The target is a curlin associated repeat-containing protein from Rhizobium.

Target sequence: MSTRTLLFSAAFALVSTAAFAGGNVSVTSQSGNGNVSAIGQVGHGNFAGIGQVGKGNYGQSIQTGRDNISATAQFGKNNQSYTTQAGRDNLSATVQFSHGNYSETTQSGKNNTSVTVQH

Starting nanobody (VHH), numbered sequentially along the chain like the target: EVQLVESGGGLVQAGGSLGLSCSASGLTLPPIVSGWYRQAPGKQREFVARIRGSGKLSYADTVKGRFTISRDNAKNTVYLQMNSLKPEDTAVYYCSSLLYNFLEYWGQGTLVTVSS

A model of the two together, with the target as the first chain:
């Protein structure tokens, strides 16, 4: 908990001030071996963050529209997460611990909220 | 340790107003987004209002024009001002914040009861 928090907090201090009008923001942090992240953003004001600690984790976030927020945290091995958001102001937060978890989140419309915790 | 604590819930007559607060401790950076959600008896938890780190606001259609979300970053506190309350607004209100560790934190909730 605290080690992962310190790692992400230090990495984000400079990035948190970078949001500008019309822009999208992506933040990735990878620690360990063989982790893969992929972020695709089309539109304005979208935020996607993927944090990975461990081995062989795969995280993907695809956002189309405005002001969508996606955050994924993976701790462990071979966890897989796929997030797709289409619309406005949708929020997805996914955290995966341990090994071999699979998560798939699809949101369409506006103001949807998804929070996923896997152990 | 990050903790969120709601306060300000209570009993109010229809047409009245009530202000909720969500105080956060243990923050190192302002949240990516903070929000209010509510759960009425026998119903699923639903989105009420959201404020992004940029200051951009969003509201559920059912509360737009009656509720106002705001924040005070110096106090690490998010507010929900609820006006023109209806019996249908009766629920436990929860605050939530998504932080830069990509984890979502929830408060324990505060009960709002709107009597007719």
């Amino acid at each position: 908990m605290s080690t992962r928090t310190l790692l992400f907090s230090a990495a984000f201090a400079l990035v948190s001030t970078a949001a500008f009008a019309g822009g999208n923001v992506s933040v990735t942090s990878q620690s360990g071996n063989g982790n893969v992240s992929a972020i695709g953003q089309v539109g304005h004001g979208n935020f996607a963050g993927i944090g990975q600690v461990g081995k062989g984790n795969y995280g993907q976030s695809i956002q189309t529209g405005r002001d969508n927020i996606s955050a994924t945290a993976q701790f462990g091995k071979n966890n897989q997460s796929y997030t797709t958001q289409a619309g406005r102001d949708n929020l997805s937060a996914t955290v995966q611990f341990s090994h071999g978890n699979y998560s798939e989140t699809t949101q369409s419309g506006k103001n949807n909220t998804s929070v996923t915790v896997q152990h | 340790e990050v903790q969120l604590v709601e306060s300000g819930g209570g009993l109010v007559q229809a047409g009245g107003s009530l202000g909720l607060s969500c105080s956060a401790s243990g923050l190192t950076l302002p949240p990516i987004v903070s929000g209010w959600y509510r759960q009425a008896p026998g119903k699923q938890r639903e989105f009420v209002a959201r404020i992004r780190g940029s200051g951009k606001l969003s509201y559920a259609d059912t509360v737009k024009g009656r509720f106002t979300i705001s924040r005070d970053n110096a106090k690490n506190t998010v507010y929900l001002q609820m006006n023109s309350l209806k019996p249908e607004d009766t629920a436990v209100y929860y605050c939530s914040s998504l932080l830069y560790n990509f984890l979502e934190y929830w408060g324990q909730g505060t009960l709002v009861t709107v009597s007719s």

All structures and binding changes described here come from computational assessment of predicted interfaces, and none is measured.

Introducing E104F into the binder raises its predicted affinity for the target. In the starting design, E104 of CDR3 only grazes target L91, A93 and V115, whereas F104 lies against all of them. These strand residues form a nonpolar patch, which presumably suits an aromatic ring better than a carboxylate that prefers to stay in water. The E104F design becomes the current lead.

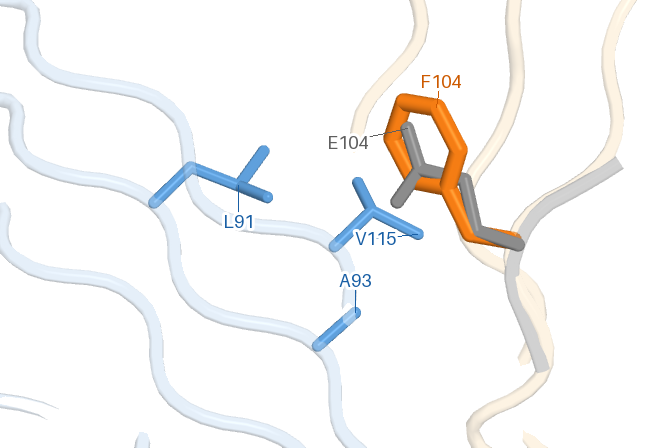
E104F beside target L91, A93 and V115, with the old side chain in gray, the new one in orange and target residues in blue. The close-ups each come from a single predicted structure, whose polar contacts are dashed; a bond that most other predictions lack is treated as absent in the text.

Against the target, the S54E/F102V form is predicted to perform far worse than the current lead. Binder position 54, in CDR2, has no stable contact as either serine or glutamate. In CDR3, F102 covers target V27, F47, G49, I50, G51, A71 and T72, while the smaller V102 keeps only A71 and T72 and shifts toward A73 and V95. Binder R52, L98 and Y100 also lose contacts, and binder K64 approaches the like charge of target R88. Losing the ring is the likelier cause, although the edits are not separated here. Neither is kept.

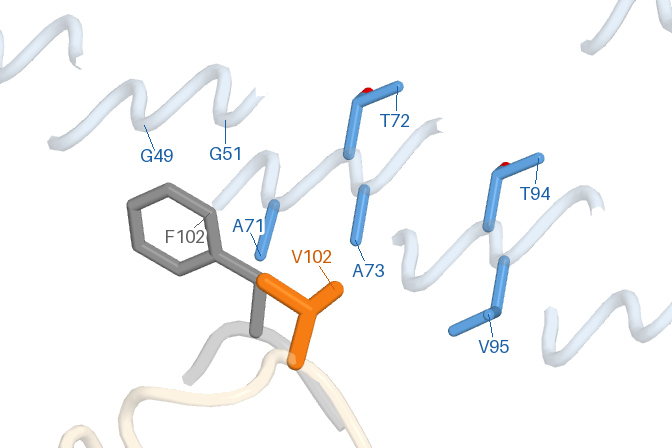
F102V with target G49, G51, A71, T72, A73 and V95.

Binding to the target, given S54W, is predicted to rise. Where the serine makes no lasting contact, W54 reaches target V15, A19 and F47, and binder I32 gains a contact with target I69. The large indole probably helps by burying nonpolar surface that the serine leaves uncovered. S54W joins E104F in the current lead.

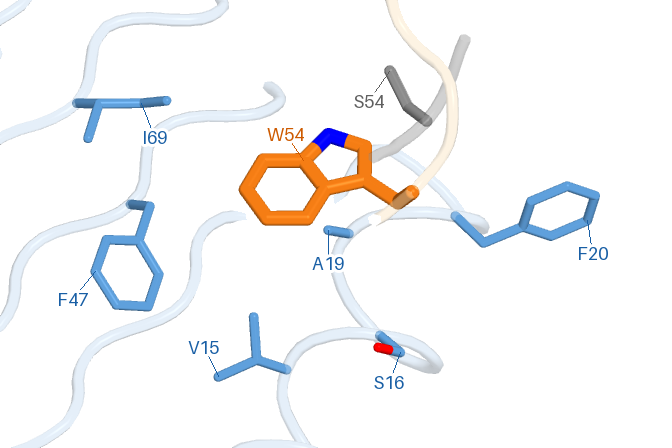
S54W with target V15, A19, F47 and I69.

Under the L98F/N101G variant, interaction with the target is expected to be strongly disfavored. In the current lead, these CDR3 residues touch the target at A71 (L98) and F8 (N101). The variant has no reliably modelled binding pose, so contacts cannot explain the result. A bulkier residue at 98 might fit poorly, or glycine might loosen the loop, but neither edit can be singled out. Both are discarded.

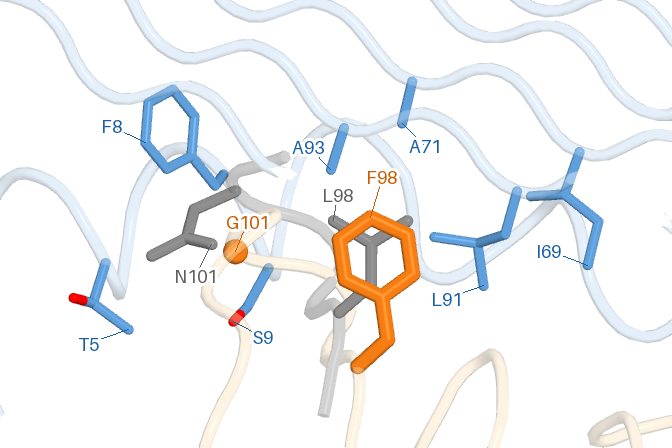
L98F/N101G with target F8, I69, A71, L91 and A93.

The edit F102D greatly weakens predicted affinity for the target. D102 stays near target A71 and T72 and touches A73, but gives up the ring's contacts with F8, V27, F47, G49, I50 and G51. Binder P30, I32 and W54 lose contacts as well. Target glycines and alanines leave a shallow surface on which a flat ring can lie, and aspartate probably both covers too little of it and brings a charge into nonpolar surroundings. F102 is retained.

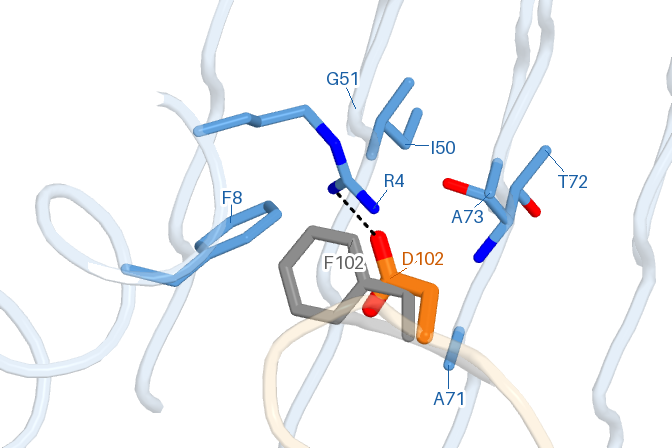
F102D with target F8, I50, G51, A71, T72 and A73.

Relative to the current lead, R50H/F104M seems, in the model, to disfavor complex formation. R50 of CDR2 forms hydrogen bonds to target T113 and the backbone of D89 while resting against L91, and the shorter H50 keeps only the L91 contact. M104 meets the same target residues as F104, namely L91, A93 and V115. The lost hydrogen bonds are the more evident explanation, though methionine may also cover its patch less well. The current lead is unchanged.

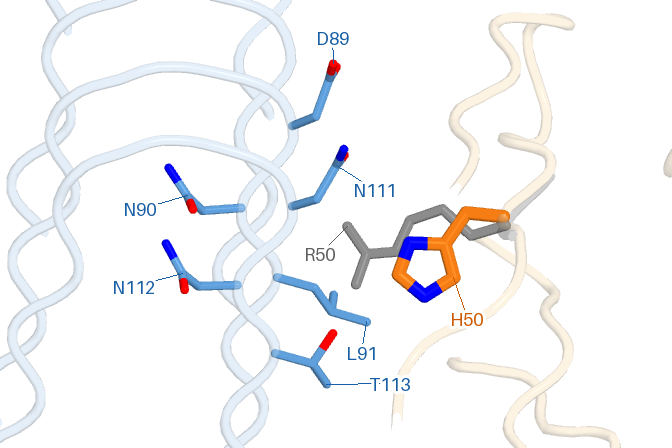
R50H with target D89, L91, N112 and T113.

Introducing R52F into the binder sharply lowers its predicted affinity. R52, in CDR2, forms a salt bridge with target D89 and a hydrogen bond to the backbone of D67, and it also lies against I69. F52 preserves only the I69 contact. Binder K56 picks up a salt bridge to D89, evidently without making up the loss, and binder V33 parts from target L91. This pair of acidic target loops appears to need a positive, hydrogen-bonding partner at position 52. The edit is not kept.

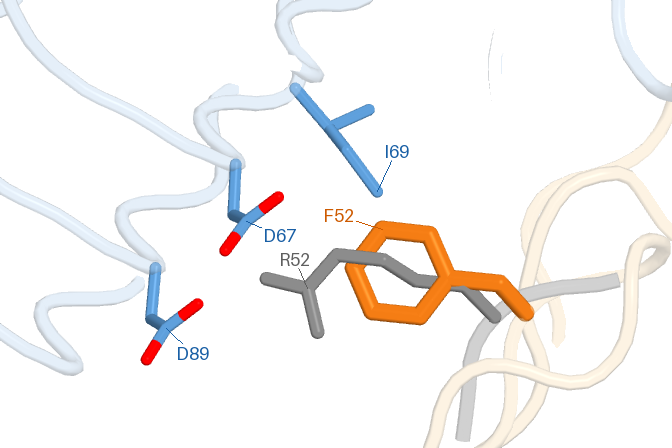
R52F with target D67, I69 and D89.

Against the target, the L98Y/Y100E form is computed to perform far worse than the current lead. Before the edits, binder L98 contacts target A71, and Y100 of CDR3 sits against target F12, V15 and F47. Afterward, the model cannot place the binder with confidence. Tyrosine may be too large at 98, and glutamate is an unlikely partner for the nonpolar residues around 100, but their shares of the loss are unknown. Neither is carried forward.

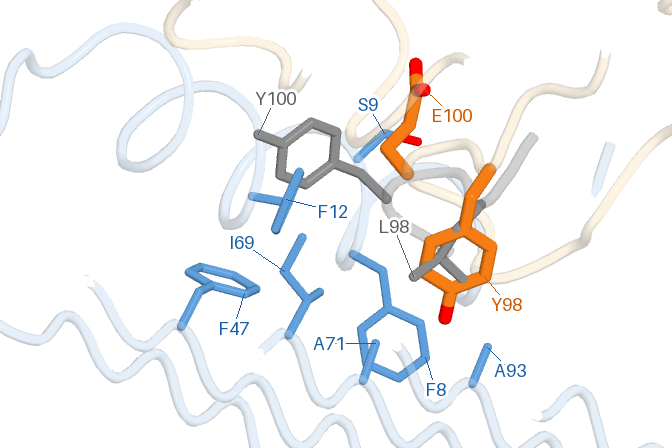
L98Y/Y100E with target F12, F47, I69 and A71.

Predicted binding to the target, given R52K/L103F, rises. K52 preserves the salt bridge to target D89, the hydrogen bond to the D67 backbone and the contact with I69, and it also rests against D67. In CDR3, L103 touches only target V95, whereas F103 extends to F75 and F97. Binder W54 gains target I69, while binder S58 loses a hydrogen bond to target D89, and binder N101 and F102 lose target F8 and V27, respectively. The new aromatic packing plausibly drives the gain, with lysine maintaining the polar contacts, but neither edit is tested alone. Both enter the current lead, alongside S54W and E104F.

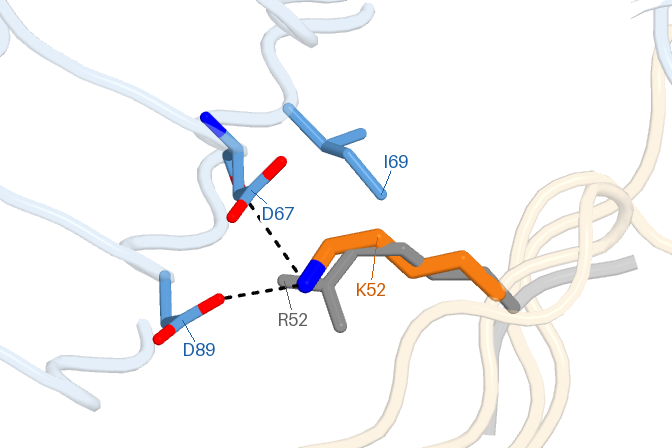
R52K with target D67, I69 and D89.

Under the R50P/Y100H variant, predicted interaction with the target is heavily disfavored. In the current lead, binder R50 hydrogen-bonds to target T113 and to the backbones of D89 and N112, and binder Y100 lies against target F12 and F47. No trustworthy pose emerges for the variant, so any explanation rests on chemistry alone. Proline cannot supply arginine's hydrogen bonds and may distort the binder's strand, while histidine is smaller and more polar than tyrosine. Both edits are dropped.

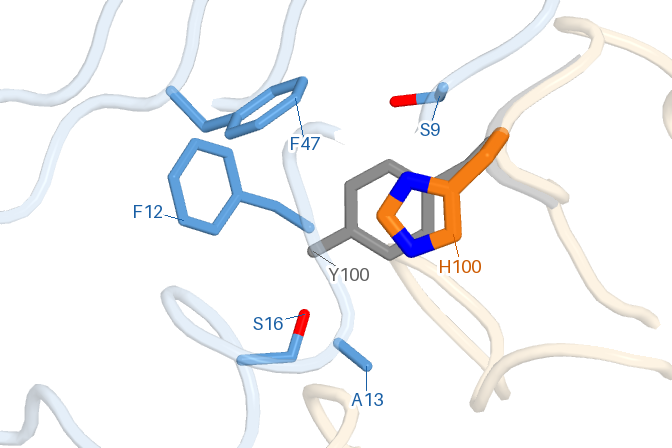
Y100H, with the variant laid onto the earlier design's pose, near target S9, F12, S16 and F47.

The pair N101E/F102M markedly weakens predicted affinity for the target. Binder N101 only brushes target L6 and A73, and E101 instead contacts target R4. M102 keeps the phenylalanine's contacts with target F47, G49, A71 and A73, loses I50, and adds F8 and T72. These contacts do not account for so large a drop. A flexible methionine may match the flat surface less well than a ring, or the new charge at 101 may be costly. The current lead stands.

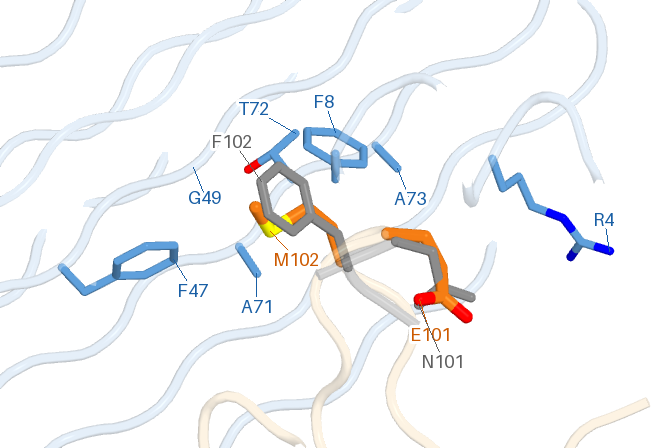
N101E/F102M with target R4, F8, F47, G49, A71 and A73.

Relative to the current lead, F103E seems to disfavor the modelled complex. F103 nestles against target F75, V95 and F97, while E103 retains only a glancing contact with V95. This single edit supports the inference that the patch rewards a nonpolar side chain and offers little to a carboxylate. F103 stays.

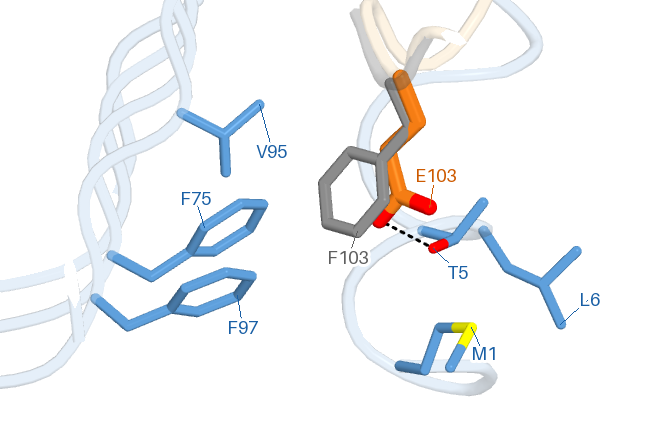
F103E with target F75, V95 and F97.

Introducing W54N into the binder lowers its predicted affinity. In the current lead, W54 lies against target F47 and I69, and N54 leaves both for target F20. Binder S58 gains a hydrogen bond to target N111 and binder F102 gains a contact with target F12, but these do not compensate. Like the original serine, asparagine is probably too small and polar to cover this surface. W54 is retained.

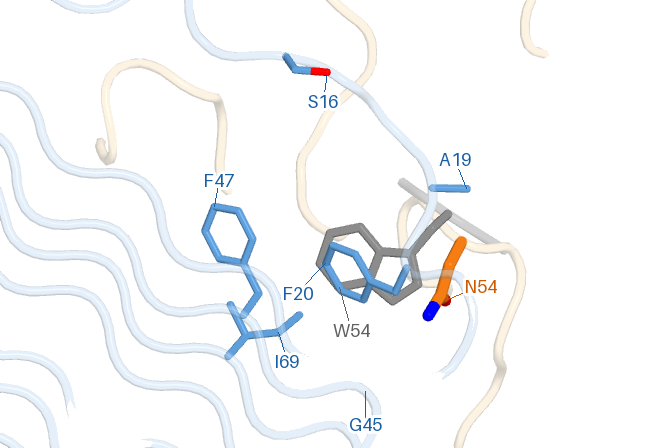
W54N with target F20, F47 and I69.

Against the target, the F102V form is predicted to perform worse than the current lead. V102 keeps target A71 and A73 and adds F8, T72 and V95, but loses F47, G49 and I50. Nearby, binder L98 moves from target A71 to A93, and binder F103 loses target F75. Valine is thus unfavorable by itself, which suggests that position 102 needs the breadth of a ring as well as nonpolar character. The drop is smaller than with S54E/F102V, but the backgrounds differ, so the gap cannot be assigned to S54E. The edit is not adopted.

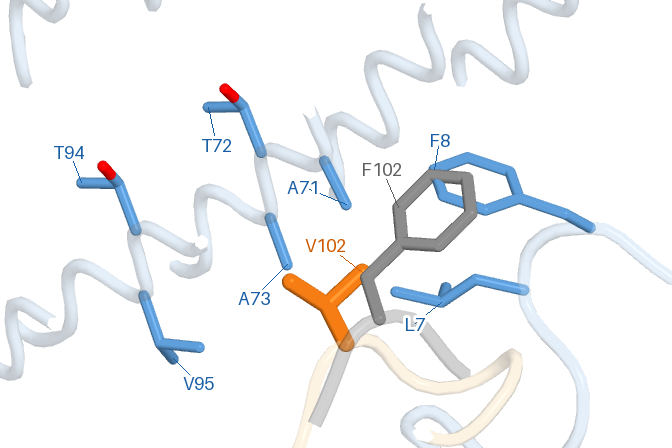
F102V with target F8, A71, T72, A73 and V95.

Binding to the target, given L98E, is predicted to drop steeply. Binder L98 rests on target A71, and with glutamate in its place the model finds no dependable pose. The leucine's modest contact does little to explain a loss of this size. Because A71 lies amid the nonpolar strand surface, a likely reason is that a charge here would be buried without a partner. L98 is kept.

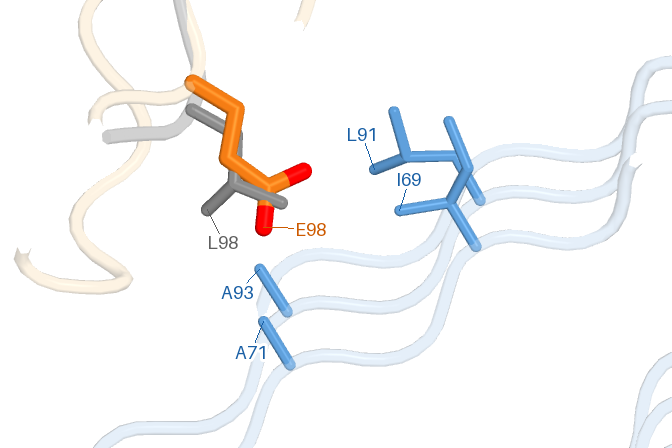
L98E with target I69, A71, L91 and A93.

Under the L29H/W54N variant, interaction with the target is expected to be disfavored. L29 of CDR1 contacts target S9, whereas H29 only skims target V15. N54 again trades target F47 and I69 for F20. Since W54N alone gives a comparable predicted loss, it may be enough to explain this one, and the effect of L29H remains unresolved. Neither edit is kept.

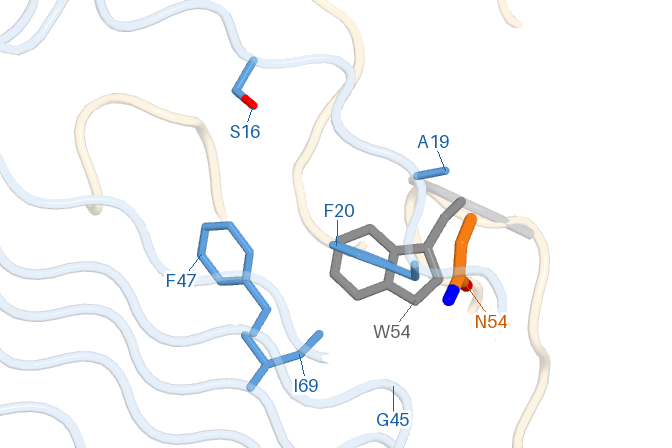
W54N with target A19, F20, F47 and I69.

The best design overall carries R52K/S54W/L103F/E104F. It is predicted to bind far better than the starting nanobody, and its interface is modelled with confidence.

Final sequence: EVQLVESGGGLVQAGGSLGLSCSASGLTLPPIVSGWYRQAPGKQREFVARIKGWGKLSYADTVKGRFTISRDNAKNTVYLQMNSLKPEDTAVYYCSSLLYNFFFYWGQGTLVTVSS

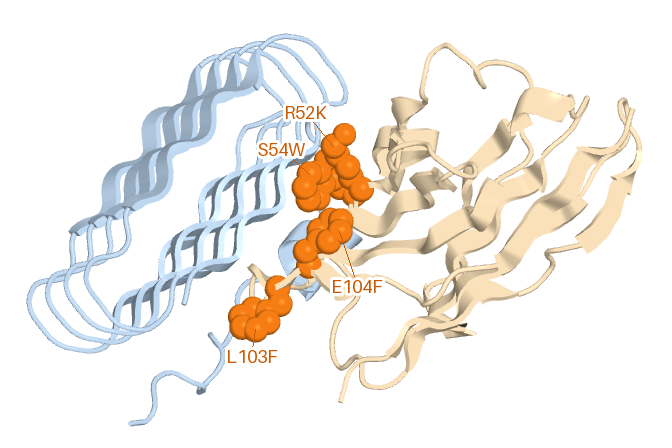
The whole final complex, with the target in pale blue, the binder in pale orange and the side chains that differ from the start as orange spheres.

The predictions favor a binder that covers the target's nonpolar strand surface with large, mostly aromatic side chains. Binder F102 lies over target F47, G49, I50, A71 and A73, F103 meets F75, V95 and F97, and F104 covers L91 and V115. Tryptophan at binder position 54 extends this coverage across target F47 and I69. Leucine is favored at 98, against target A71, and tyrosine at 100, against target F12 and F47, although Y100 is changed only together with other edits.

At the polar edge, the predictions favor positive, hydrogen-bonding side chains. Lysine or arginine at binder position 52 engages target D67 and D89, and arginine at 50, also changed only in pairs, bonds to target T113 and the neighboring loop backbones. They disfavor acidic residues at binder positions 98, 102, 103 and 104, small side chains at 54 and 102, and a nonpolar ring at 52. Designs with an aromatic residue at 98 also fare poorly, though always with a second edit present.